# Fitting an antibody to acidic helices on a TenI-domain protein

A surface rich in carboxylates poses an awkward problem for a binder. Burying those groups strips away their water, so they need polar or positive partners, while the greasy side chains between them need a close fit. The largely helical site here, on a thiamine phosphate synthase/TenI domain-containing protein from Alphaproteobacteria, presented both demands.

Target sequence: MKRNLTEISKELNRQSGFEGKASVIFITDRHAQPYPENIVSELPVGSMVIMRDYDDENRAELGRALGYICKARNLKFIVAGDYTLCLMLEADGIHLPETMMDQARDIRDERPDYFITAAAHDEKAIKKATELGIDALLVGPVFPTKSHPETFNDPDSVIGPERFKKICHKYQIPIYALGGVNSQSINEITNSGAAGIAAIRGL

Starting antibody Fv: VH: EVKLVESGGDLVKPGGSLKLSCAASGFTFSESRMSWVRQTPDKRLEWVATINRRGTTIYYPDSVKGRFTISRDNAKNTLYLQIDSLKSEDTAIYFCARFDLVYMSAYWGQGTSVTVSS VL: DIVMTQSPATLSVTPGDRVSLSCRASQTIYSIAHWYQQKSHESPRLLIKFTDTPESGIPSRFSGSGSGSDFTLSINSVEPEDVGVYYCQNIDISSYTFGGGTKLEIK

Co-folded model of the target and the binder:
Amino acid sequence: MKRNLTEISKELNRQSGFEGKASVIFITDRHAQPYPENIVSELPVGSMVIMRDYDDENRAELGRALGYICKARNLKFIVAGDYTLCLMLEADGIHLPETMMDQARDIRDERPDYFITAAAHDEKAIKKATELGIDALLVGPVFPTKSHPETFNDPDSVIGPERFKKICHKYQIPIYALGGVNSQSINEITNSGAAGIAAIRGL
Amino acid sequence: EVKLVESGGDLVKPGGSLKLSCAASGFTFSESRMSWVRQTPDKRLEWVATINRRGTTIYYPDSVKGRFTISRDNAKNTLYLQIDSLKSEDTAIYFCARFDLVYMSAYWGQGTSVTVSS
Amino acid sequence: DIVMTQSPATLSVTPGDRVSLSCRASQTIYSIAHWYQQKSHESPRLLIKFTDTPESGIPSRFSGSGSGSDFTLSINSVEPEDVGVYYCQNIDISSYTFGGGTKLEIK
């Protein structure tokens, strides 16, 4: 029997030594998943939800709905890119786009309790995020992904499973694999040291 | 009761410099992020600087970067604004302000007047 | 960077009129506005926070609303003491941008 993506990610998490952290991160993108509420309602307990949807005119209302579900289901609710919206929605933390990385220490100082995540696409960004005291990193793209079609034709545009594994062993921070992770590709990053996966699709 | 008292506004020539001060009382100044906001003669409000409680992170809009320097002295409960290379468009009433992001409260001083004229 | 655009620039009304003041943020990510009233020779006063929440002590005739990056301050029956300039503001940790203001005056 083939295990589903969340079951395999739980095994990754257990292998990593980060068992106290989420094994699955769901990232919202209503162009790819128009009804994120349905996904969040079925995520494993202890999963993390990052609401991105930067250009959604109803972003605050979406956040209210997702925040309510996350609280009811004991999921960690993270808002991307808007600190004041995090405060209004009583989020558990913030996800920092690359343009907000210079705010990380100020946000930590204001909210010692926040869970702060960031995305990183190369080792320079990973190193900077580690120095800023970010709680978890989303590293990718690990595999070719429809979100970035150029990754199917340019092997230098993806990190790949071997380099991803080296990154996870080098840094002492929870790292989540992002980009092209599905029930087949996840098997290439077992025993990688990753805390789990982050996904827009396939959950 | 929160009180913010600005001082140091003056008539200055273009190209000159000026240092504004804001004396704070009625709250724990060392735990508060602080801002400067100016009001130009046409009654526009313009945010010009914000500093975190420790003075380690500072934000400016692009319009004043490189000329304005916000600083604080937590031992003296005082906020400062250094304005260099003064231009006529810097003519304004300068307010010391406290914006509390968690509960969203806003406290303003009475302002100090800066006039840049030859 | 963010721009907060207010309209109209001036609003002339009769006491008892219902009025609406508009504010728009330049990008939809900026989905929250705060509203201030400034009377002549006074510092600004916070009226509405987080788009729709009245500050303590604000008369019930003032209300706020918003959808996406569009925000409205409403006064359901203008009184003579409401004369002044009204500002919207977006606040984030790194940016504290005001709109250009709407002057409210009595005919």

Every structure and outcome below was computed, and none was measured at the bench. Numbering runs sequentially along each chain. Binder residues and substitutions carry VH or VL, and all other residues belong to the target.

In the starting model, VH CDR-H1 and CDR-H2 faced the acidic trio D106, D109 and E110, while the VL loops covered Y83, T84, L85 and M88.

## Round 1: VH Y59E and VL S31D

Carrying VH Y59E and VL S31D, the binder was predicted to bind far more weakly than the starting design. VH Y59 had rested against Q103 and D106, hydrogen-bonding to the latter, and VL S31 had grazed A60, D82 and L85. The variant could not be placed reliably. Each substitution brought a carboxylate near a target aspartate, so repulsion was a plausible cause.

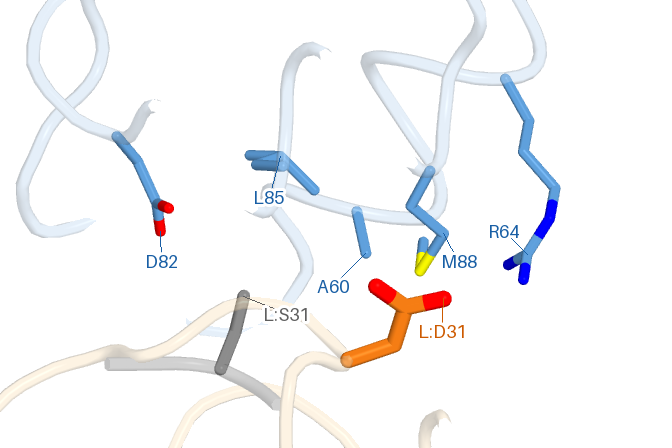
VL S31D laid onto the earlier pose near A60, R64, D82 and L85, with the old side chain gray, the new one orange and target residues blue. Only one of the repeated predictions is pictured each time, with dashes for its possible hydrogen bonds; the text goes by what most predictions agree on, which may be fewer bonds.

## Round 2: VH T57R, VH V102Y and VL D92N

This round brought VH T57R, VH V102Y and VL D92N, and predicted affinity worsened. VH T57 had leaned on D106, VH V102 had brushed L87, and VL D92 had hydrogen-bonded to the Y83 backbone despite lying near the like-charged D82. Arginine and asparagine looked electrostatically sensible, yet no dependable pose emerged. The larger VH side chains may have crowded the interface.

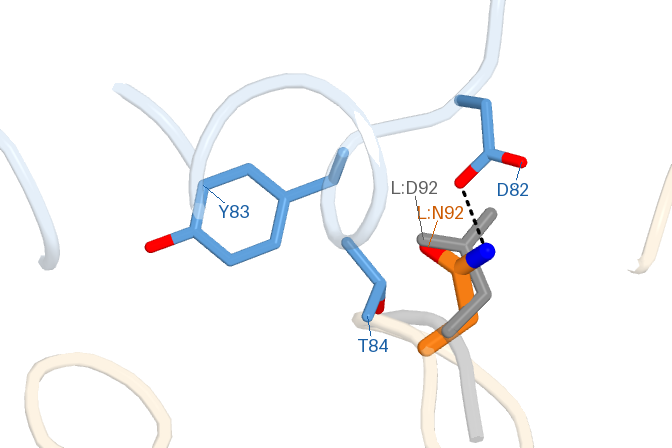
VL D92N beside target D82, Y83 and T84.

## Round 3: VH N52R, VL T28L and VL I29K

As a result of VH N52R, VL T28L and VL I29K, computed affinity fell sharply. VH N52 had hydrogen-bonded to D106, VL I29 had lain against Y54, and VL T28 had skimmed Y54 and D55. With the new complex unresolved, no single substitution could be blamed, but adding positive charge was evidently no guarantee on this acidic surface.

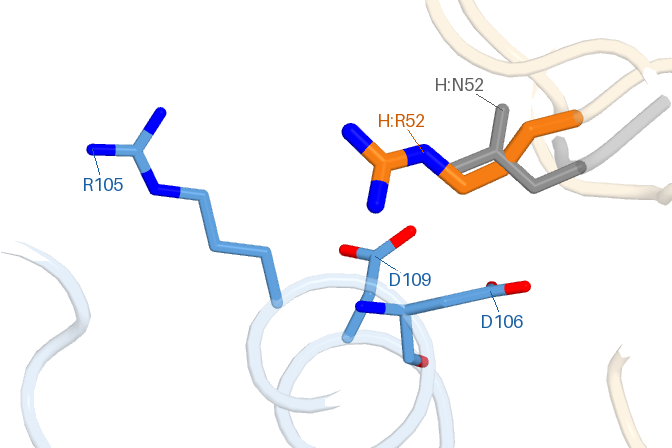
VH N52R with target R105, D106 and D109.

## Round 4: VL I29W, F50Y and D92W

The prediction for VL I29W, F50Y and D92W was severely compromised affinity. The original residues had met Y54, T84 and the Y83 backbone, respectively, and the variant had no trustworthy placement. The tryptophans perhaps demanded more room than the site offered. The starting design remained the running best.

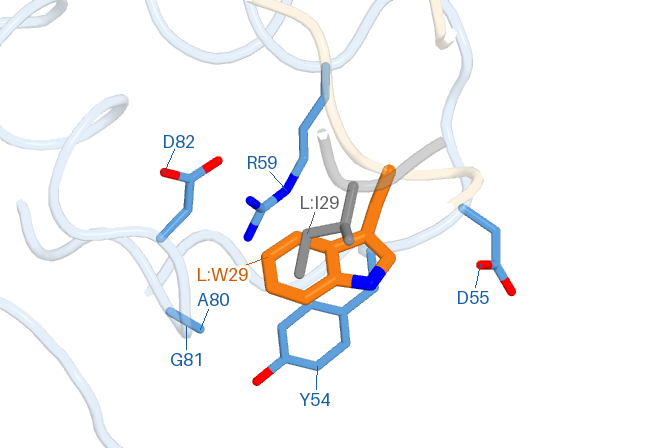
VL I29W among target Y54, D55, R59 and D82.

## Round 5: VH T57S and VL I29N

With VH T57S and VL I29N, the binder showed improved predicted binding. VH S57 still rested on D106, and VL N29 still met Y54, while the neighboring VL T28 gained a hydrogen bond to D55. Shedding a methyl group at one position and becoming polar at the other may have suited these polar surroundings, although neither was tested alone. Both entered the running best.

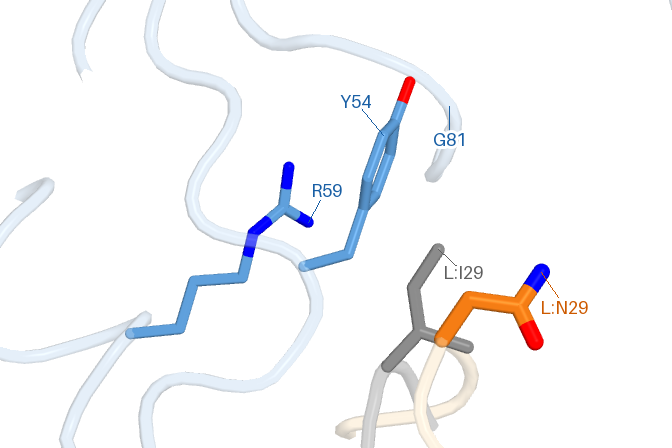
VL I29N near target Y54, R59 and G81.

## Round 6: VH R33I, VH R53I and VL S94T

Next came VH R33I, VH R53I and VL S94T, and modelled affinity worsened greatly. VH R33 had formed salt bridges with D106 and E110, VH R53 had paired with D109, and VL S94 had hydrogen-bonded to Q103. The variant's position was left uncertain. Isoleucine can neither balance nor hydrogen-bond to a carboxylate, making the lost arginines the likeliest explanation.

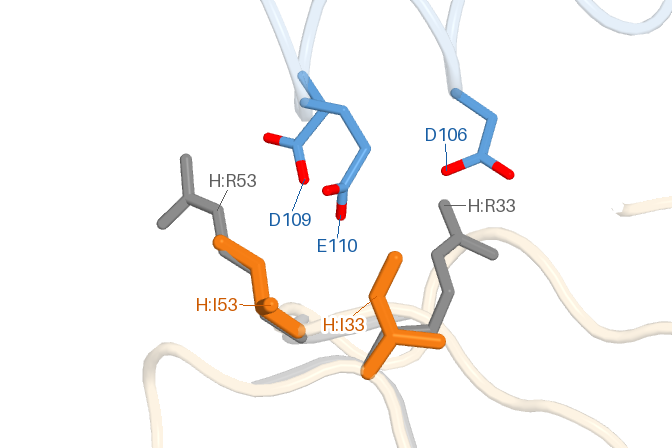
VH R33I and R53I laid onto the earlier pose, facing target D106, D109 and E110.

## Round 7: VH Y103E

Following VH Y103E alone, predicted affinity increased. Neither the tyrosine nor the glutamate at this CDR-H3 position made lasting contact with the target, so the contacts did not explain the gain. An indirect effect on the loop was possible. The substitution was carried forward.

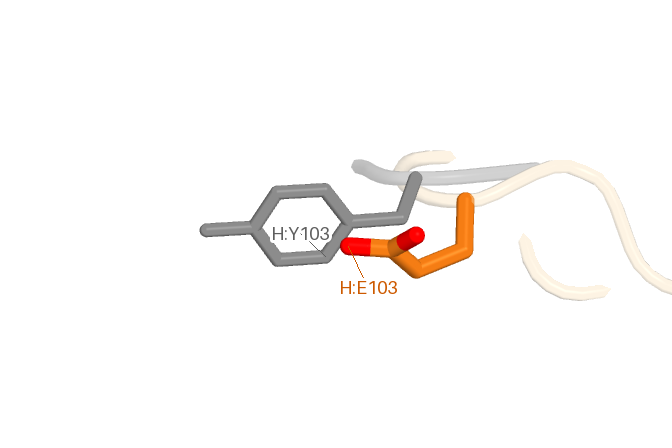
VH Y103E, with no target residue close enough to be drawn.

## Round 8: VL I32V, I91S and D92S

For VL I32V, I91S and D92S, the affinity forecast was an improvement. VL V32 kept the contacts with T84, L85 and M88. VL S91 retained the backbone hydrogen bond to T84 and added another through its hydroxyl. VL S92 gave up the bond to the Y83 backbone and only brushed T84, but removed a negative charge from beside D82.

Elsewhere, VL F50 reached L87, VL D52 formed a salt bridge with R64, and VH V102 met R111, while VL S94 lost some contact with Q103. Smaller side chains and less repulsion may together have let the Fv settle closer. The whole set joined the running best.

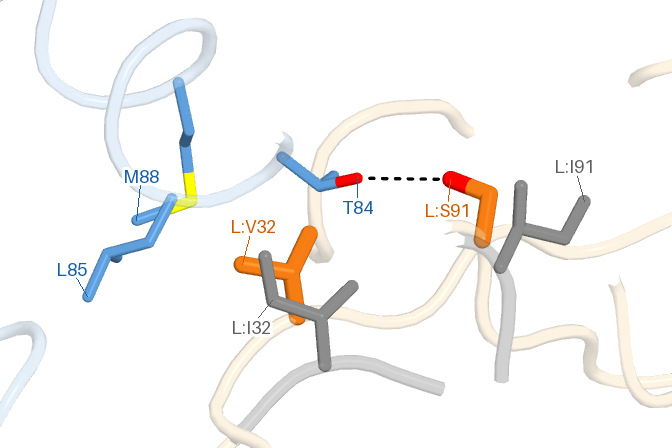
VL I32V and I91S against target T84, L85 and M88.

## Round 9: VH R53K, VH Y59N and VL V32Y

Carrying VH R53K, VH Y59N and VL V32Y, the binder was expected to bind less well than the running best. VH K53 traded the D109 salt bridge for a hydrogen bond to that residue's backbone, and VH N59 lost hold of D106. VL Y32 gained a hydrogen bond to D82, but VL S91 lost its side-chain bond to T84, and VL I93 and VL S94 let go of Q103. The bulky ring may have displaced CDR-L3, though the VH losses could also account for the decline.

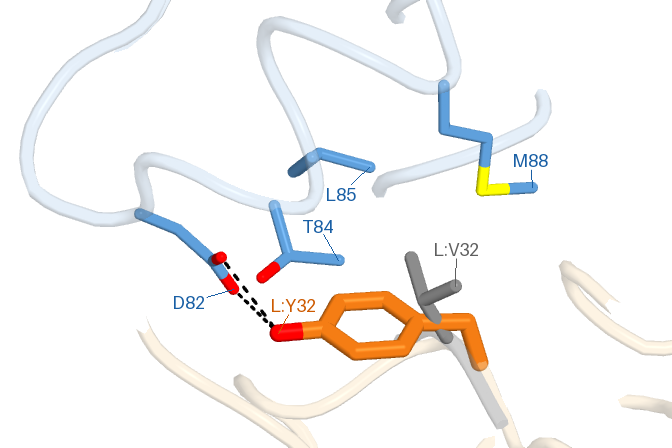
VL V32Y with target D82, T84, L85 and M88.

## Round 10: VH Y59T

Here VH Y59T stood alone, and predicted affinity worsened. Tyrosine had both covered D106 and hydrogen-bonded to it, whereas threonine made no persistent contact. VH S57 picked up a hydrogen bond to D106, but VH N52 lost its own. This isolated position 59 as important, probably because a short side chain could not span the gap.

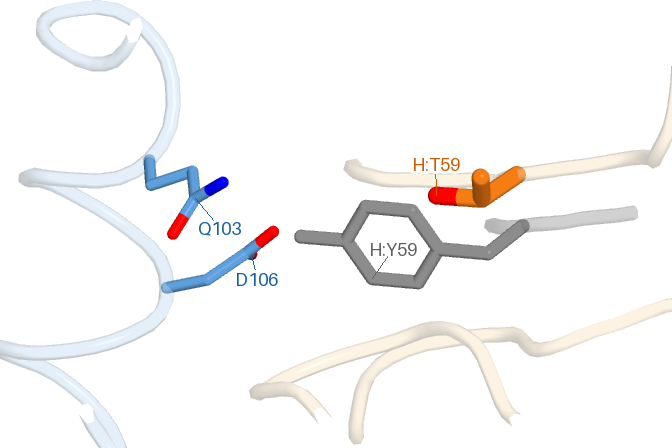
VH Y59T near target Q103 and D106.

## Round 11: VH R54H, V102P and S105K

After VH R54H, V102P and S105K, computed affinity held about level. VH H54 replaced the salt bridge to D109 with a hydrogen bond, VH P102 touched E110 as well as R111, and VH position 105 stayed clear of the target. VH R33 lost its bridge to D106 and VH R53 its bridge to D109, while VH S57 gained a hydrogen bond to D106. The exchanges may have offset each other, and none was kept.

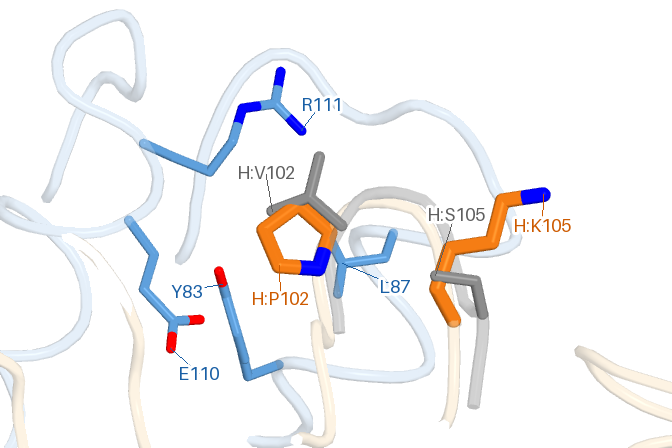
VH V102P and S105K, shown with target Y83, L87, E110 and R111.

## Round 12: VH R54H

The prediction for VH R54H by itself was essentially unaltered affinity. Histidine again hydrogen-bonded to D109 in place of arginine's salt bridge. VH N52 lost its bond to D106, and VH R33 drew against E110. A polar partner seemed sufficient here, perhaps because VH R53 also served D109. The running best kept its arginine.

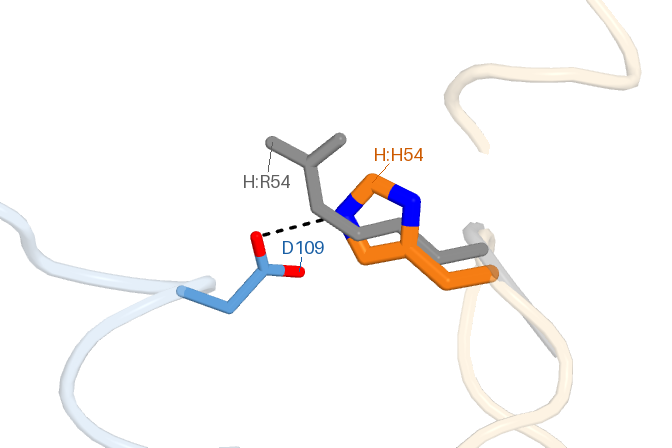
VH R54H beside target D109.

## Round 13: VH R33K and Y59F

With VH R33K and Y59F, the binder was about unchanged in modelled binding. VH K33 kept the salt bridge to E110 but not to D106. VH F59 could not hydrogen-bond to D106 and only grazed it, while VH S57 took over from VH N52 in bonding to that aspartate. Set against the glutamate, asparagine and threonine variants, this suggested that the ring at position 59 mattered more than its hydroxyl. Neither substitution was adopted.

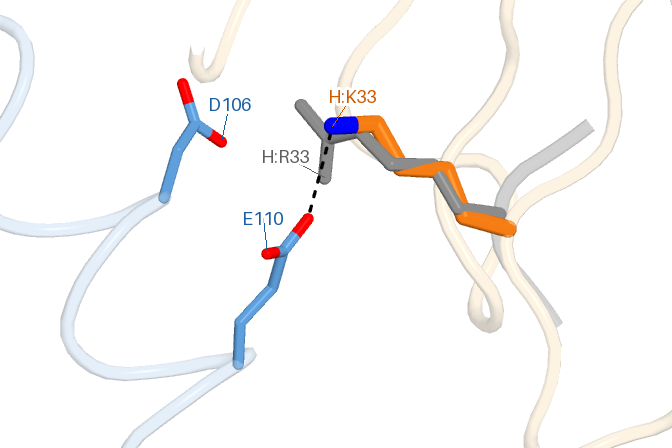
VH R33K facing target D106 and E110.

## Round 14: VH S32A, VH V102P and VL E55V

This round introduced VH S32A, VH V102P and VL E55V, and predicted affinity was roughly maintained. VH position 32 and VL position 55 had no stable target contact before or after. Proline gave up valine's contact with R111 and lightly touched L87 and E110, suggesting that the R111 contact was dispensable. The running best stood.

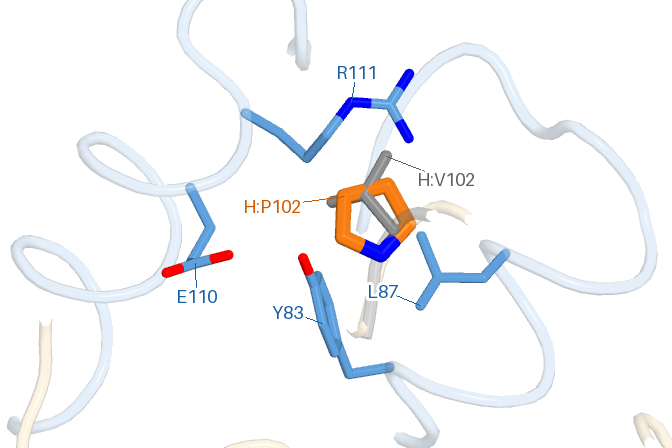
VH V102P near target Y83, L87, E110 and R111.

## Round 15: VH V102P and S105K

With VH V102P and S105K in place, expected affinity held about steady. Proline again left R111 and skimmed L87 and E110, and VH R33 sat more snugly against E110. The new lysine, like the serine before it, found no target partner, which may be why its charge brought no evident benefit. The pair was not kept.

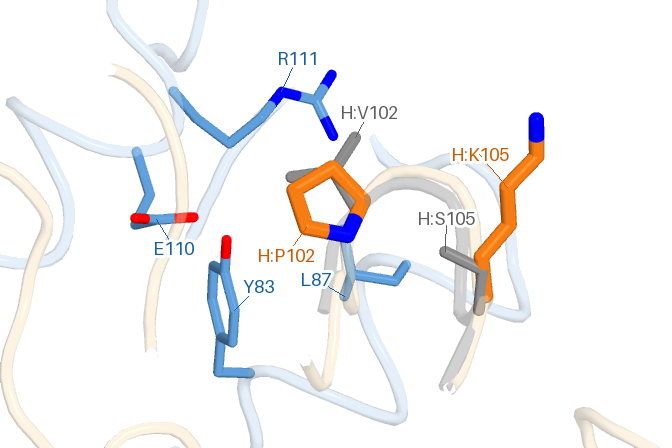
VH V102P and S105K, with target Y83, L87, E110 and R111 drawn.

## Round 16: VH R54L, VL N29V and VL I93L

Predicted affinity with VH R54L, VL N29V and VL I93L was compromised. VH L54 lost the salt bridge and scarcely reached D109. VL V29, like the asparagine by this stage, made only glancing contacts around Y54 and D82. VL L93 kept Y83, Q103 and I107 but lost D106. VH Y59 also loosened from D106, and VL S91 lost its side-chain bond to T84. Unlike histidine, leucine offered D109 nothing polar, a plausible cost that this combination could not isolate.

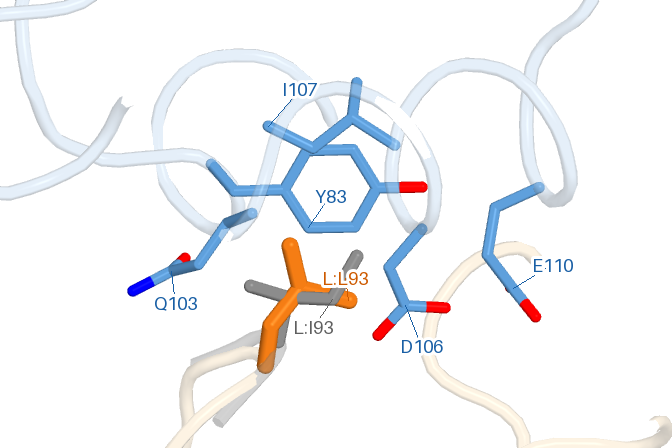
VL I93L among target Y83, Q103, D106, I107 and E110.

## The overall best design

The best design came from round 8, combining VH T57S and Y103E with VL I29N, I32V, I91S and D92S. Its modelled interface was well defined, and its predicted binding was far better than at the start.

Final sequence: VH: EVKLVESGGDLVKPGGSLKLSCAASGFTFSESRMSWVRQTPDKRLEWVATINRRGTSIYYPDSVKGRFTISRDNAKNTLYLQIDSLKSEDTAIYFCARFDLVEMSAYWGQGTSVTVSS VL: DIVMTQSPATLSVTPGDRVSLSCRASQTNYSVAHWYQQKSHESPRLLIKFTDTPESGIPSRFSGSGSGSDFTLSINSVEPEDVGVYYCQNSSISSYTFGGGTKLEIK

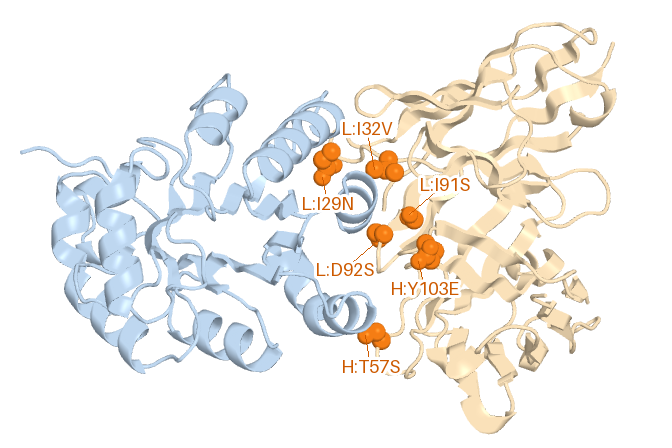
The whole final complex, with the target pale blue, the binder pale orange and the side chains that differ from the start as orange spheres.

## What this target wants

At D106, D109 and E110, the predictions favored positive and hydrogen-bonding partners: arginine or lysine at VH 33, arginine at VH 53, arginine or histidine at VH 54, and small polar residues at VH 52 and 57. VH 59 appeared to need an aromatic ring.

Around Y83 to M88, they favored a compact fit, with valine at VL 32, phenylalanine at VL 50 and serines at VL 91 and 92, although the valine and serines were only tested together. In the best model, VH L101 met Y83, VL I93 spanned Y83 to I107, VL S94 bonded to Q103 and VL D52 paired with R64. Glutamate was preferred over tyrosine at VH 103 for reasons the contacts left open.

The clearest single thing to avoid was shortening VH Y59. Combined substitutions also argued against new carboxylates near D82 or D106, aliphatic replacements for the interface arginines, and long or bulky side chains at VH 52 and 57 or VL 29, 32 and 92.